# A nanobody against a Mesorhizobium DUF982 protein

The starting design is a 116-residue nanobody that sets all three CDR loops against a mostly helical surface of a DUF982 domain-containing protein from Mesorhizobium.

Target: MKTDVSFDRPVSVALGPSKNVLVNVASANQAAEVLFTKWPNRRGPRHLEARKMVMAALEDLSQSAAARKAFVEAAEEADILVDAGDQ

Starting nanobody: EVQLQASGGGLVQAGGSLRLSCAASRSLSSVYIAGWYRQAPGKQRELVASIVLYGRTEYPDSVKGRFAISRDNAENTVYLQMNSLKPEDTAVYYCNTLDVDLDHFWGQGTQVTVSS

Here is the predicted structure of the unmutated complex.
């Protein structure tokens, strides 16, 4: 049985060609979908790290906190981060 | 690198069933999406089933309810169960994967022929 891994705080990103679609990412599964299928054409080393960390968290190899951090860093790199949820 | 081997095609009468297999040379745990595509002569290749690492599946309306994709990560194999086959399902079927490095890999096709 495959189980999603929740983030302790959601991350909001702006997607779409004009950054007009706000998406609230609250789990490793949601992060993977965004990274693999909905990411803009600006991908650097942080995007690769986020893909690795998110897949590792879903295979029970790492904690969700590390995957969340990597996702935030990838979103910053791509200039799509809206709210990192840092409270 | 992932190498894919597709098998299980053949000739079947309309209303029959076939199960296709796509064996991967490495662990499917590095594969985010696996899928099956088909191409009939003179037509464009089309997706018939996809499955993500976490089990979510997608099907076009033309096969929904008749085809079922599954993956067995322990056996490194992706399956396509095809039920209630119609002559319109006649095509070469291909498997495909998208991995963590964003690399696409394709298997060789396997012919499915459905006679009326």
């Amino acid at each position: 049985m495959k189980t999603d891994v929740s983030f302790d705080r959601p991350v909001s990103v702006a997607l779409g060609p004009s950054k007009n679609v706000l998406v609230n990412v609250a789990s490793a599964n949601q992060a993977a979908e965004v990274l693999f299928t909905k990411w803009p054409n600006r991908r650097g080393p942080r995007h690769l790290e986020a893909r690795k960390m998110v897949m590792a968290a879903l295979e029970d190899l790492s904690q969700s906190a590390a995957a969340r951090k990597a996702f935030v860093e990838a979103a910053e790199e791509a200039d799509i981060l809206v709210d990192a949820g840092d409270q | 690198e992932v190498q894919l081997q597709a098998s299980g095609g053949g000739l079947v009468q309309a209303g029959g069933s076939l199960r296709l297999s796509c064996a991967a040379s490495r662990s499917l745990s590095s594969v985010y999406i696996a899928g099956w595509y088909r191409q009939a002569p003179g037509k464009q290749r089309e997706l018939v089933a996809s499955i993500v690492l976490y089990g979510r599946t997608e099907y076009p309306d033309s096969v929904k309810g008749r085809f079922a994709i599954s993956r067995d990560n322990a056996e490194n194999t992706v399956y396509l169960q095809m039920n209630s086959l119609k002559p319109e399902d006649t095509a070469v079927y291909y498997c495909n994967t998208l991995d963590v490095d964003l690399d696409h890999f394709w298997g060789q096709g396997t012919q499915v022929t459905v006679s009326s």

Numbering is sequential along each chain and follows no antibody scheme. Every structure and outcome here is a computer prediction rather than a measurement.

In CDR1, Tyr32 packs against the target's Ala32 and Phe36 and hydrogen-bonds to the backbone of its Glu33. In CDR2, Tyr54 rests on target Asn29 and Leu58, and Arg56 forms a salt bridge with Glu33. In CDR3, Val100 lies against target Arg51, Lys52 and Met55, with a backbone hydrogen bond to Arg51, while Leu102 meets Phe36, Arg43 and Arg51.

Each variant is compared with its parent, the best design so far. All mutations are in the nanobody.

## 1. Positions 30 and 99

Tyrosine goes in place of Ser30, which grazes the target's Met55, and glutamate in place of Asp99, which grazes its Phe36. Predicted binding is much weaker, and no reliable pose emerges. Both side chains grow, so crowding is possible, but these faint contacts do not explain the loss.

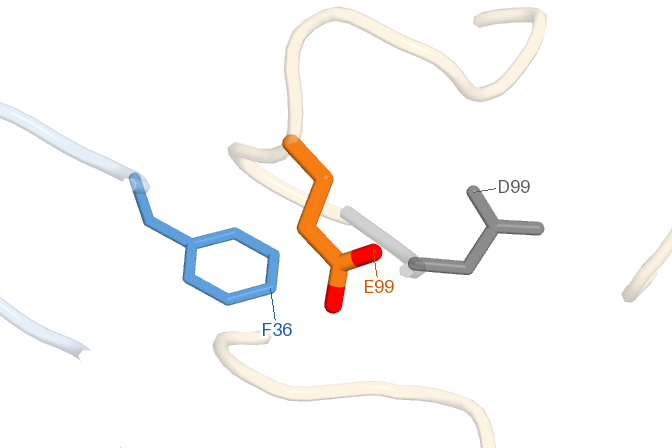
Glutamate in place of Asp99 near target Phe36, overlaid on the parent's pose, with the old side chain gray, the new one orange and the target blue. The close-ups each come from a single predicted structure, whose polar contacts are dashed; some don't hold up in repeat predictions, and the text doesn't count them.

## 2. Positions 30, 54 and 100

This variant has histidine in place of Ser30, aspartate in place of Tyr54 and tyrosine in place of Val100. The serine skims target Met55, the tyrosine covers Asn29 and Leu58, and the valine sits against Arg51, Lys52 and Met55. Predicted binding falls sharply, with no dependable placement. Losing one ring and forcing another into the valine's space could each be responsible.

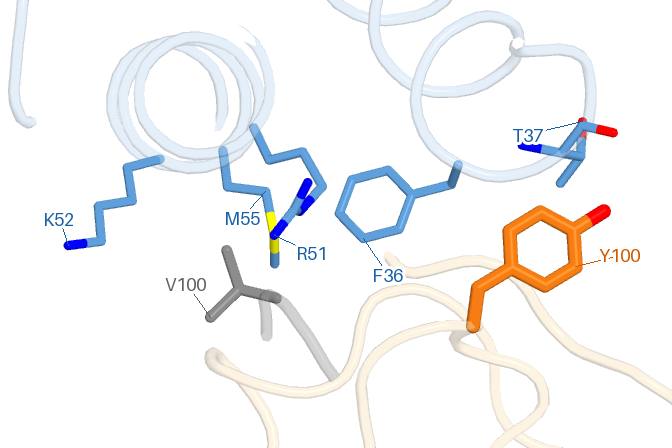
Tyrosine in place of Val100, overlaid on the parent's pose, with target Phe36, Arg51, Lys52 and Met55.

## 3. Positions 53 and 102

Valine goes in place of Leu53, at the fringe of target Met55, and isoleucine in place of Leu102, which contacts Phe36, Arg43 and Arg51. The result is far weaker predicted binding and an uncertain pose. Both mutations keep the hydrophobic character but branch nearer the backbone, so shape may matter, most plausibly at the more engaged position 102.

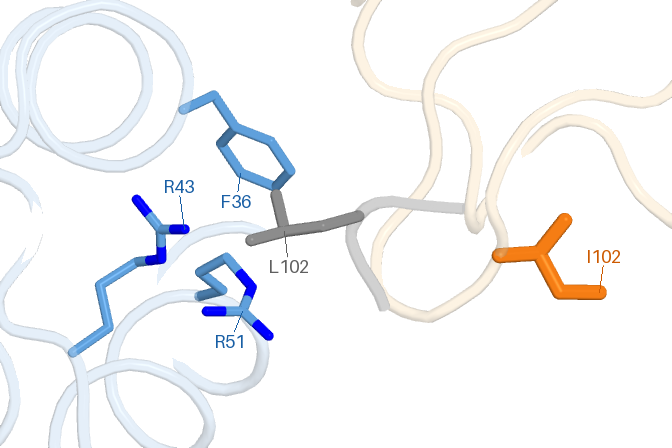
Isoleucine in place of Leu102, overlaid on the parent's pose, with target Phe36, Arg43 and Arg51.

## 4. Positions 30, 33 and 52

The mutations are aspartate in place of Ser30, alanine in place of Ile33 and threonine in place of Val52. The first two old residues brush target Met55 and Thr37 respectively, and the third has no lasting contact. Predicted binding weakens. Asp30 still only brushes Met55, Ala33 and Thr52 hold no contact, and the nanobody's Leu53 gains packing on target Lys2. Losing hydrophobic bulk at 33 and 52 may loosen the loops' support.

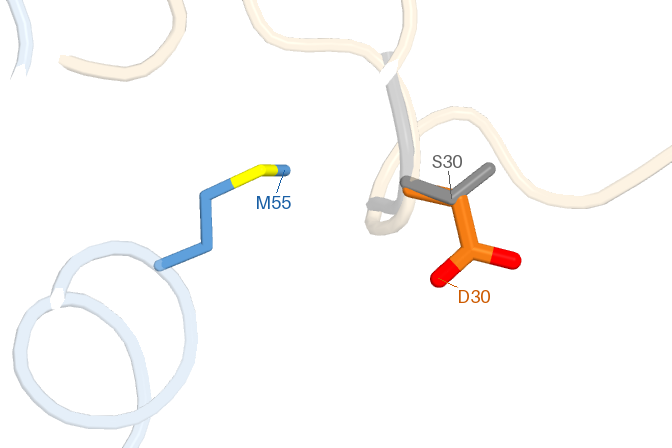
Aspartate in place of Ser30 beside target Met55.

## 5. Positions 98, 101 and 102

CDR3 receives tryptophan in place of Leu98, phenylalanine in place of Asp101 and glutamate in place of Leu102. Leu98 lightly touches target Phe36, Asp101 skims Leu48 and Arg51, and Leu102 packs against Phe36, Arg43 and Arg51. Binding is predicted to be much weaker, and the complex has no convincing arrangement. Despite the nearby arginines, glutamate may be a poor partner for Phe36, though the two new rings cloud that reading.

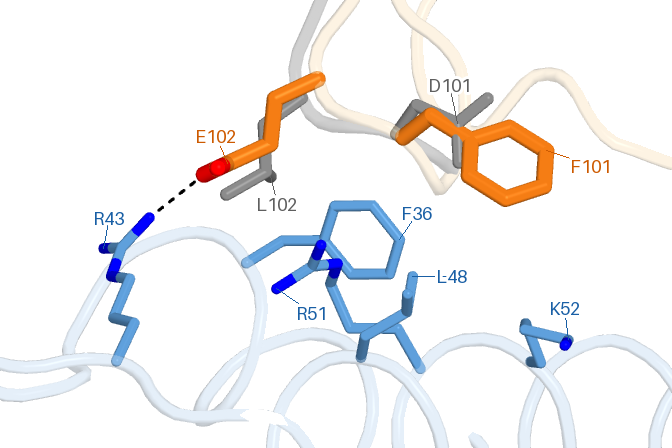
Glutamate in place of Leu102 and phenylalanine in place of Asp101, with target Phe36, Arg43, Leu48 and Arg51.

## 6. Positions 55 and 102

Serine goes in place of Gly55, which has no regular target contact, and phenylalanine in place of Leu102, next to target Phe36, Arg43 and Arg51. Weaker predicted binding follows, without a trustworthy pose. The ring may not fit the leucine's space, or CDR2 may need glycine's backbone freedom.

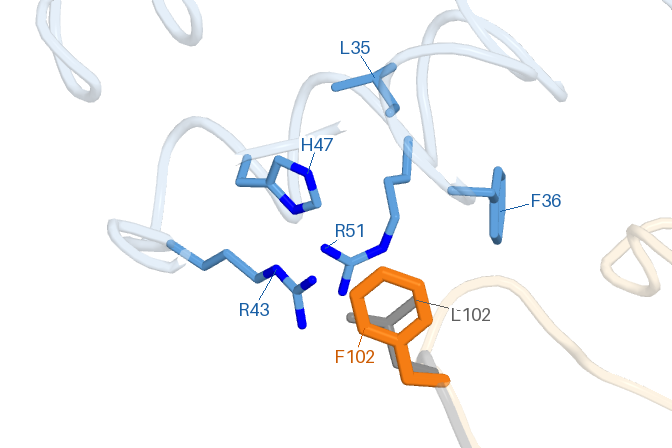
Phenylalanine in place of Leu102, with target Phe36, Arg43 and Arg51.

## 7. Positions 32, 54 and 101

Here lysine is in place of Tyr32, aspartate in place of Tyr54 and tyrosine in place of Asp101. Tyr32 engages target Ala32, Glu33 and Phe36, Tyr54 covers Asn29 and Leu58, and Asp101 grazes Leu48 and Arg51. Predicted binding drops steeply, and the pose is unresolved. Exchanging two packed rings for charges is a likely cause.

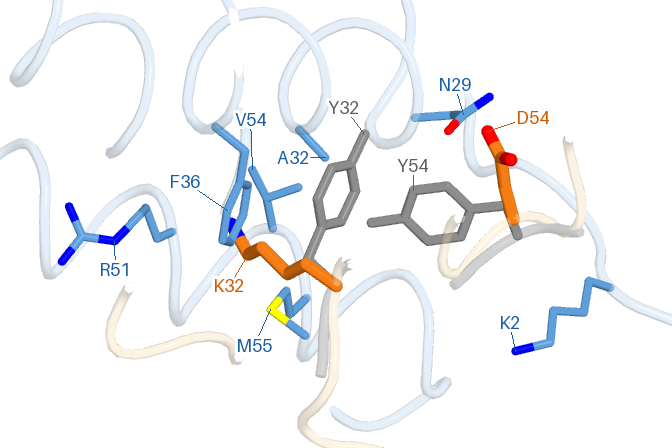
Lysine in place of Tyr32 and aspartate in place of Tyr54, overlaid on the parent's pose, with target Asn29, Ala32 and Phe36.

## 8. Positions 53, 56 and 101

This variant puts valine in place of Leu53, lysine in place of Arg56 and phenylalanine in place of Asp101. Leu53 skims target Met55, Arg56 pairs with Glu33, and Asp101 skims Leu48 and Arg51. Predicted binding is stronger, and this becomes the parent.

Phe101 packs on target Leu48 and Lys52. Val53 and Tyr32 now pack on Met55, while Val100 leaves it, and Lys56 has no stable contact. The added nonpolar packing seems to outweigh the lost salt bridge, though no mutation can be credited alone. With Val53 and Phe101 accepted here, suspicion in variants 3 and 5 shifts toward the mutations that accompanied them.

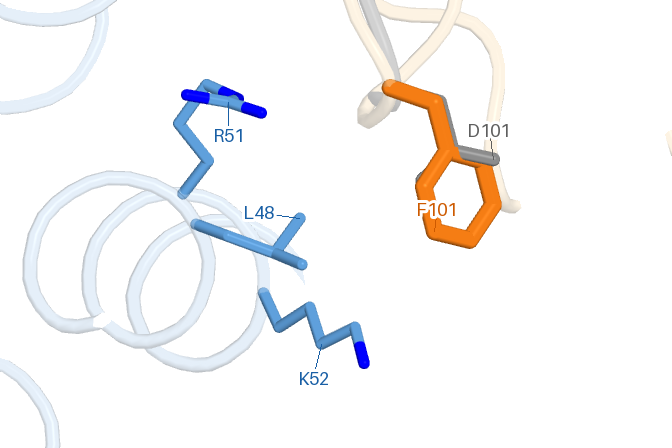
Phenylalanine in place of Asp101, with target Leu48, Arg51 and Lys52.

## 9. Position 33

The only mutation is leucine in place of Ile33, which has no persistent target contact in this parent. Predicted binding strengthens, and the leucine is carried forward. It makes no persistent contact either, so the interface offers no explanation. An effect on the shape of CDR1 is one possibility.

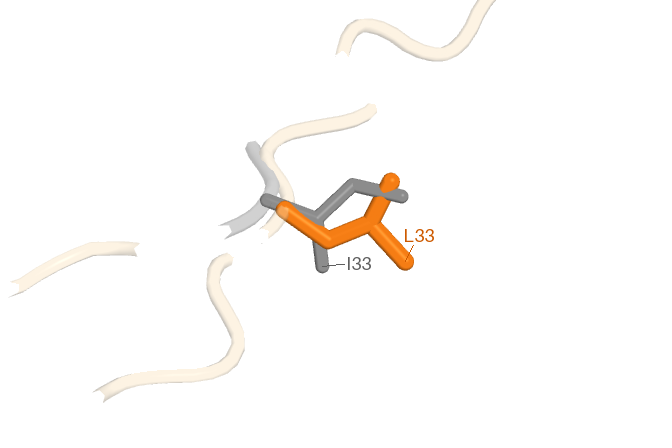
Leucine in place of Ile33, with no target residue near enough to draw.

## 10. Positions 31 and 32

Threonine goes in place of Val31, which brushes target Met55, and serine in place of Tyr32, which packs on Ala32 and Phe36. The variant is predicted to bind far more weakly and finds no settled pose. Serine probably cannot fill the ring's space, although the threonine may contribute.

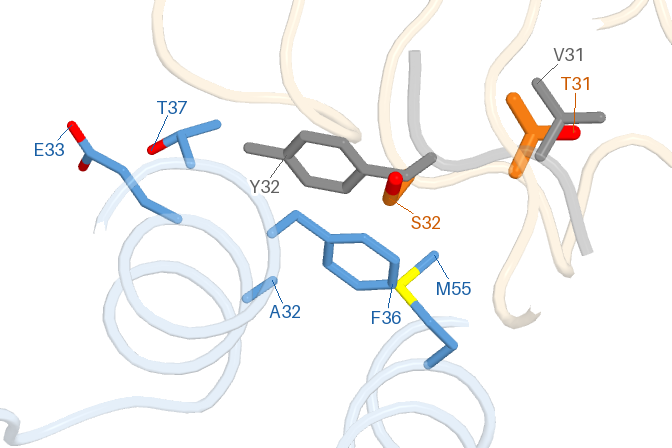
Serine in place of Tyr32 and threonine in place of Val31, with target Ala32, Phe36 and Met55.

## 11. Positions 29, 101 and 102

Leucine goes in place of Ser29, and glycine in place of both Phe101 and Leu102. The serine grazes target Met55 and Glu59, the phenylalanine lies on Leu48 and Lys52, and the leucine lies on Phe36 and Arg51. Predicted binding is weaker. Leu29 packs on Glu59, Leu98 on Phe36, and the Gly101 backbone hydrogen-bonds to Arg51, which Gly102 hardly reaches. These gains apparently cannot replace two large hydrophobic side chains.

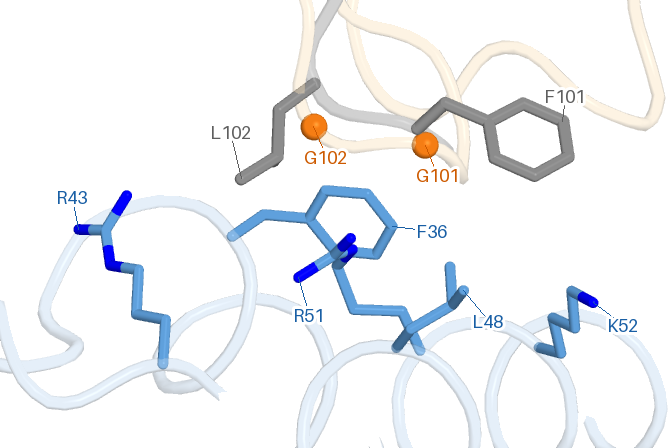
Glycine in place of Phe101 and Leu102, with target Phe36, Leu48, Arg51 and Lys52.

## 12. Positions 30, 101 and 102

The mutations are glycine in place of Ser30, leucine in place of Phe101 and proline in place of Leu102. Ser30 skims target Met55, Phe101 contacts Leu48 and Lys52, and Leu102 contacts Phe36 and Arg51. Predicted binding is much weaker, with no credible placement. Proline may distort CDR3, and leucine offers less surface than the ring.

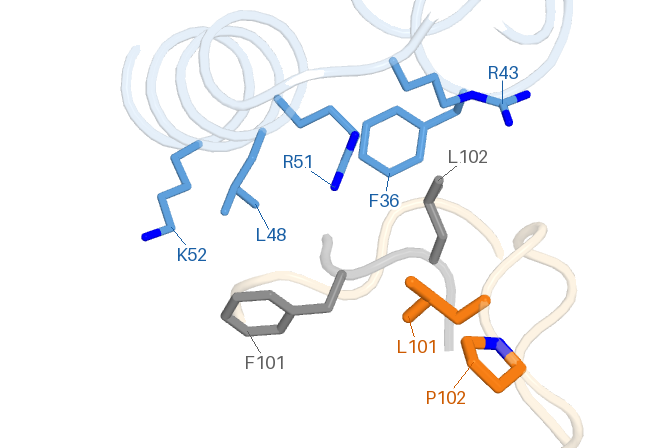
Leucine in place of Phe101 and proline in place of Leu102, overlaid on the parent's pose, with target Phe36, Leu48, Arg51 and Lys52.

## 13. Position 54

Glutamate goes in place of Tyr54, which rests on target Asn29. This single mutation weakens predicted binding. Glu54 still packs on Asn29, so contact alone is not enough. The site seems to prefer a broad, neutral ring to an acid, consistent with both Asp54 variants.

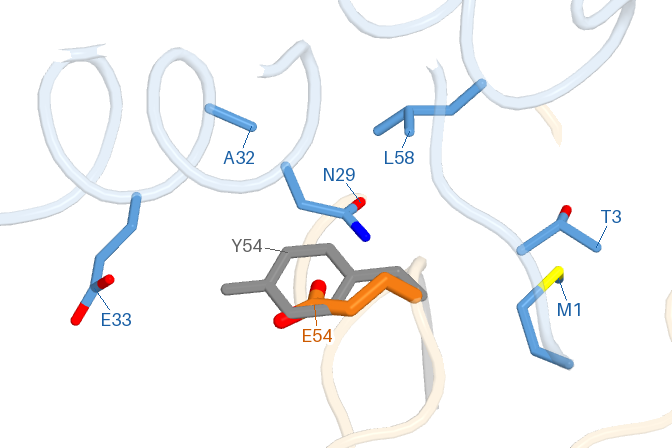
Glutamate in place of Tyr54, with target Asn29, Glu33 and Leu58.

## 14. Position 32

Proline goes in place of Tyr32, the partner of target Ala32 and Phe36. Binding is predicted to weaken. Pro32 packs on Phe36 and Met55 but not Ala32. Elsewhere, Leu33 gains target Thr37, Tyr54 gains Leu58 and Lys56 gains Glu33. These extra contacts do not compensate, suggesting that the tyrosine's reach matters, as the lysine and serine variants also hint.

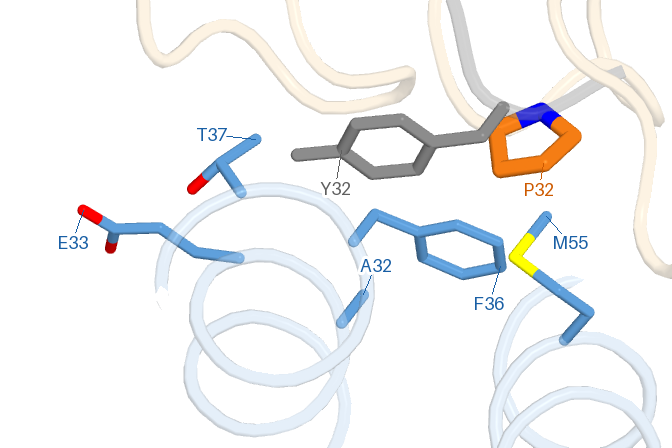
Proline in place of Tyr32, with target Ala32, Phe36 and Met55.

## 15. Positions 30 and 98

Glycine goes in place of Ser30, which grazes target Met55, and phenylalanine in place of Leu98, which has no steady contact. Predicted binding is stronger, and both mutations enter the parent.

Phe98 packs on target Phe36, the Gly30 backbone and Ser29 both hydrogen-bond to Glu59, and Val100 regains Met55. Glycine may let CDR1 approach the acid while the new ring extends the hydrophobic contact, but their shares cannot be separated. Gly30 also appears in variant 12, which points to the CDR3 mutations as the trouble there.

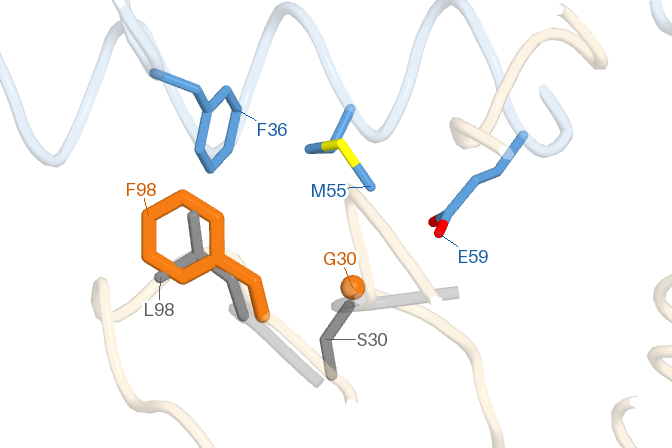
Glycine in place of Ser30 and phenylalanine in place of Leu98, with target Phe36, Met55 and Glu59.

## 16. Positions 30, 53 and 98

This variant has serine in place of Gly30, serine in place of Val53 and leucine in place of Phe98. The old residues engage target Glu59, Met55 and Phe36 respectively. Predicted binding is far weaker. Both hydrogen bonds to Glu59 disappear and Leu98 loses Phe36, while Ser53 still packs on Met55. Undoing the previous pair of mutations probably explains part of the fall, and a polar group against methionine may add to it.

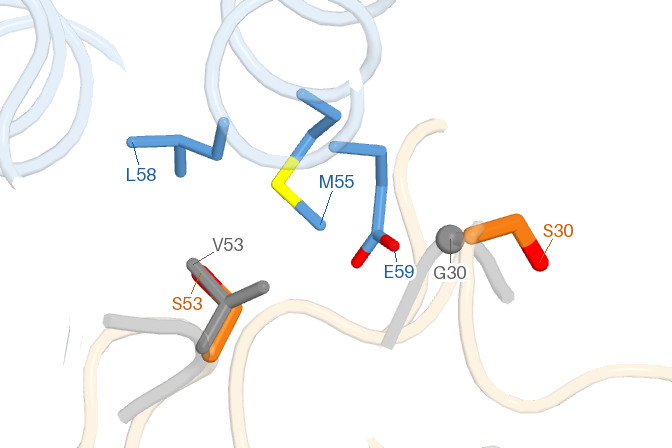
Serine in place of both Val53 and Gly30, with target Met55, Leu58 and Glu59.

## The resulting design and what the target wants

The best design is variant 15, carrying Gly30, Leu33, Val53, Lys56, Phe98 and Phe101. Its predicted binding is far stronger than the starting design's, and its modelled interface is moderately confident.

Final nanobody: EVQLQASGGGLVQAGGSLRLSCAASRSLSGVYLAGWYRQAPGKQRELVASIVVYGKTEYPDSVKGRFAISRDNAENTVYLQMNSLKPEDTAVYYCNTFDVFLDHFWGQGTQVTVSS

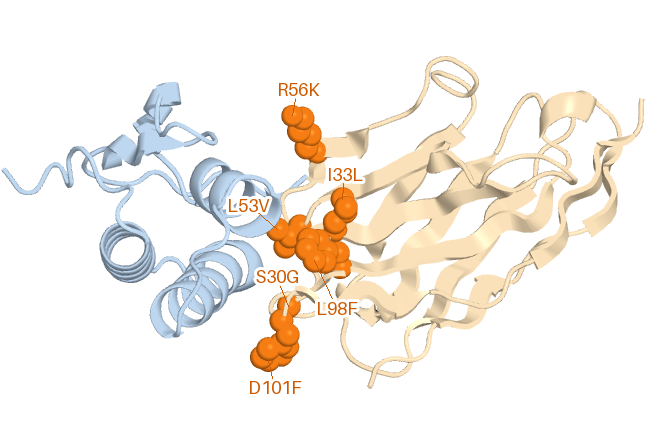
The final complex, with the target pale blue, the nanobody pale orange and side chains that differ from the start as orange spheres.

The predictions favor hydrophobic coverage of the target's Phe36 and Met55. Nanobody Tyr32 spans both, Phe98 and Leu102 join it on Phe36, and the compact Val53 and Val100 meet Met55. Even the target's Arg51 and Lys52 take nonpolar partners, probably along their aliphatic stems, with Phe101 lying across Leu48 and Lys52.

Hydrogen bonds complete the interface. Ser29 and the Gly30 backbone engage target Glu59, and the Val100 backbone engages Arg51. Tyr54 bonds backbone to backbone with target Lys2 while packing on Asn29 and Leu58. Leucine is favored over isoleucine at nanobody position 33, whereas the starting salt bridge to target Glu33 appears dispensable.

The clearest things to avoid are an acid in place of Tyr54 and proline in place of Tyr32, each tested alone. The predictions also lean against small or charged residues at 32, bulk at 30 or 100, a polar residue at 53 and any of the tested replacements for Leu102, although that evidence comes only from combined mutations.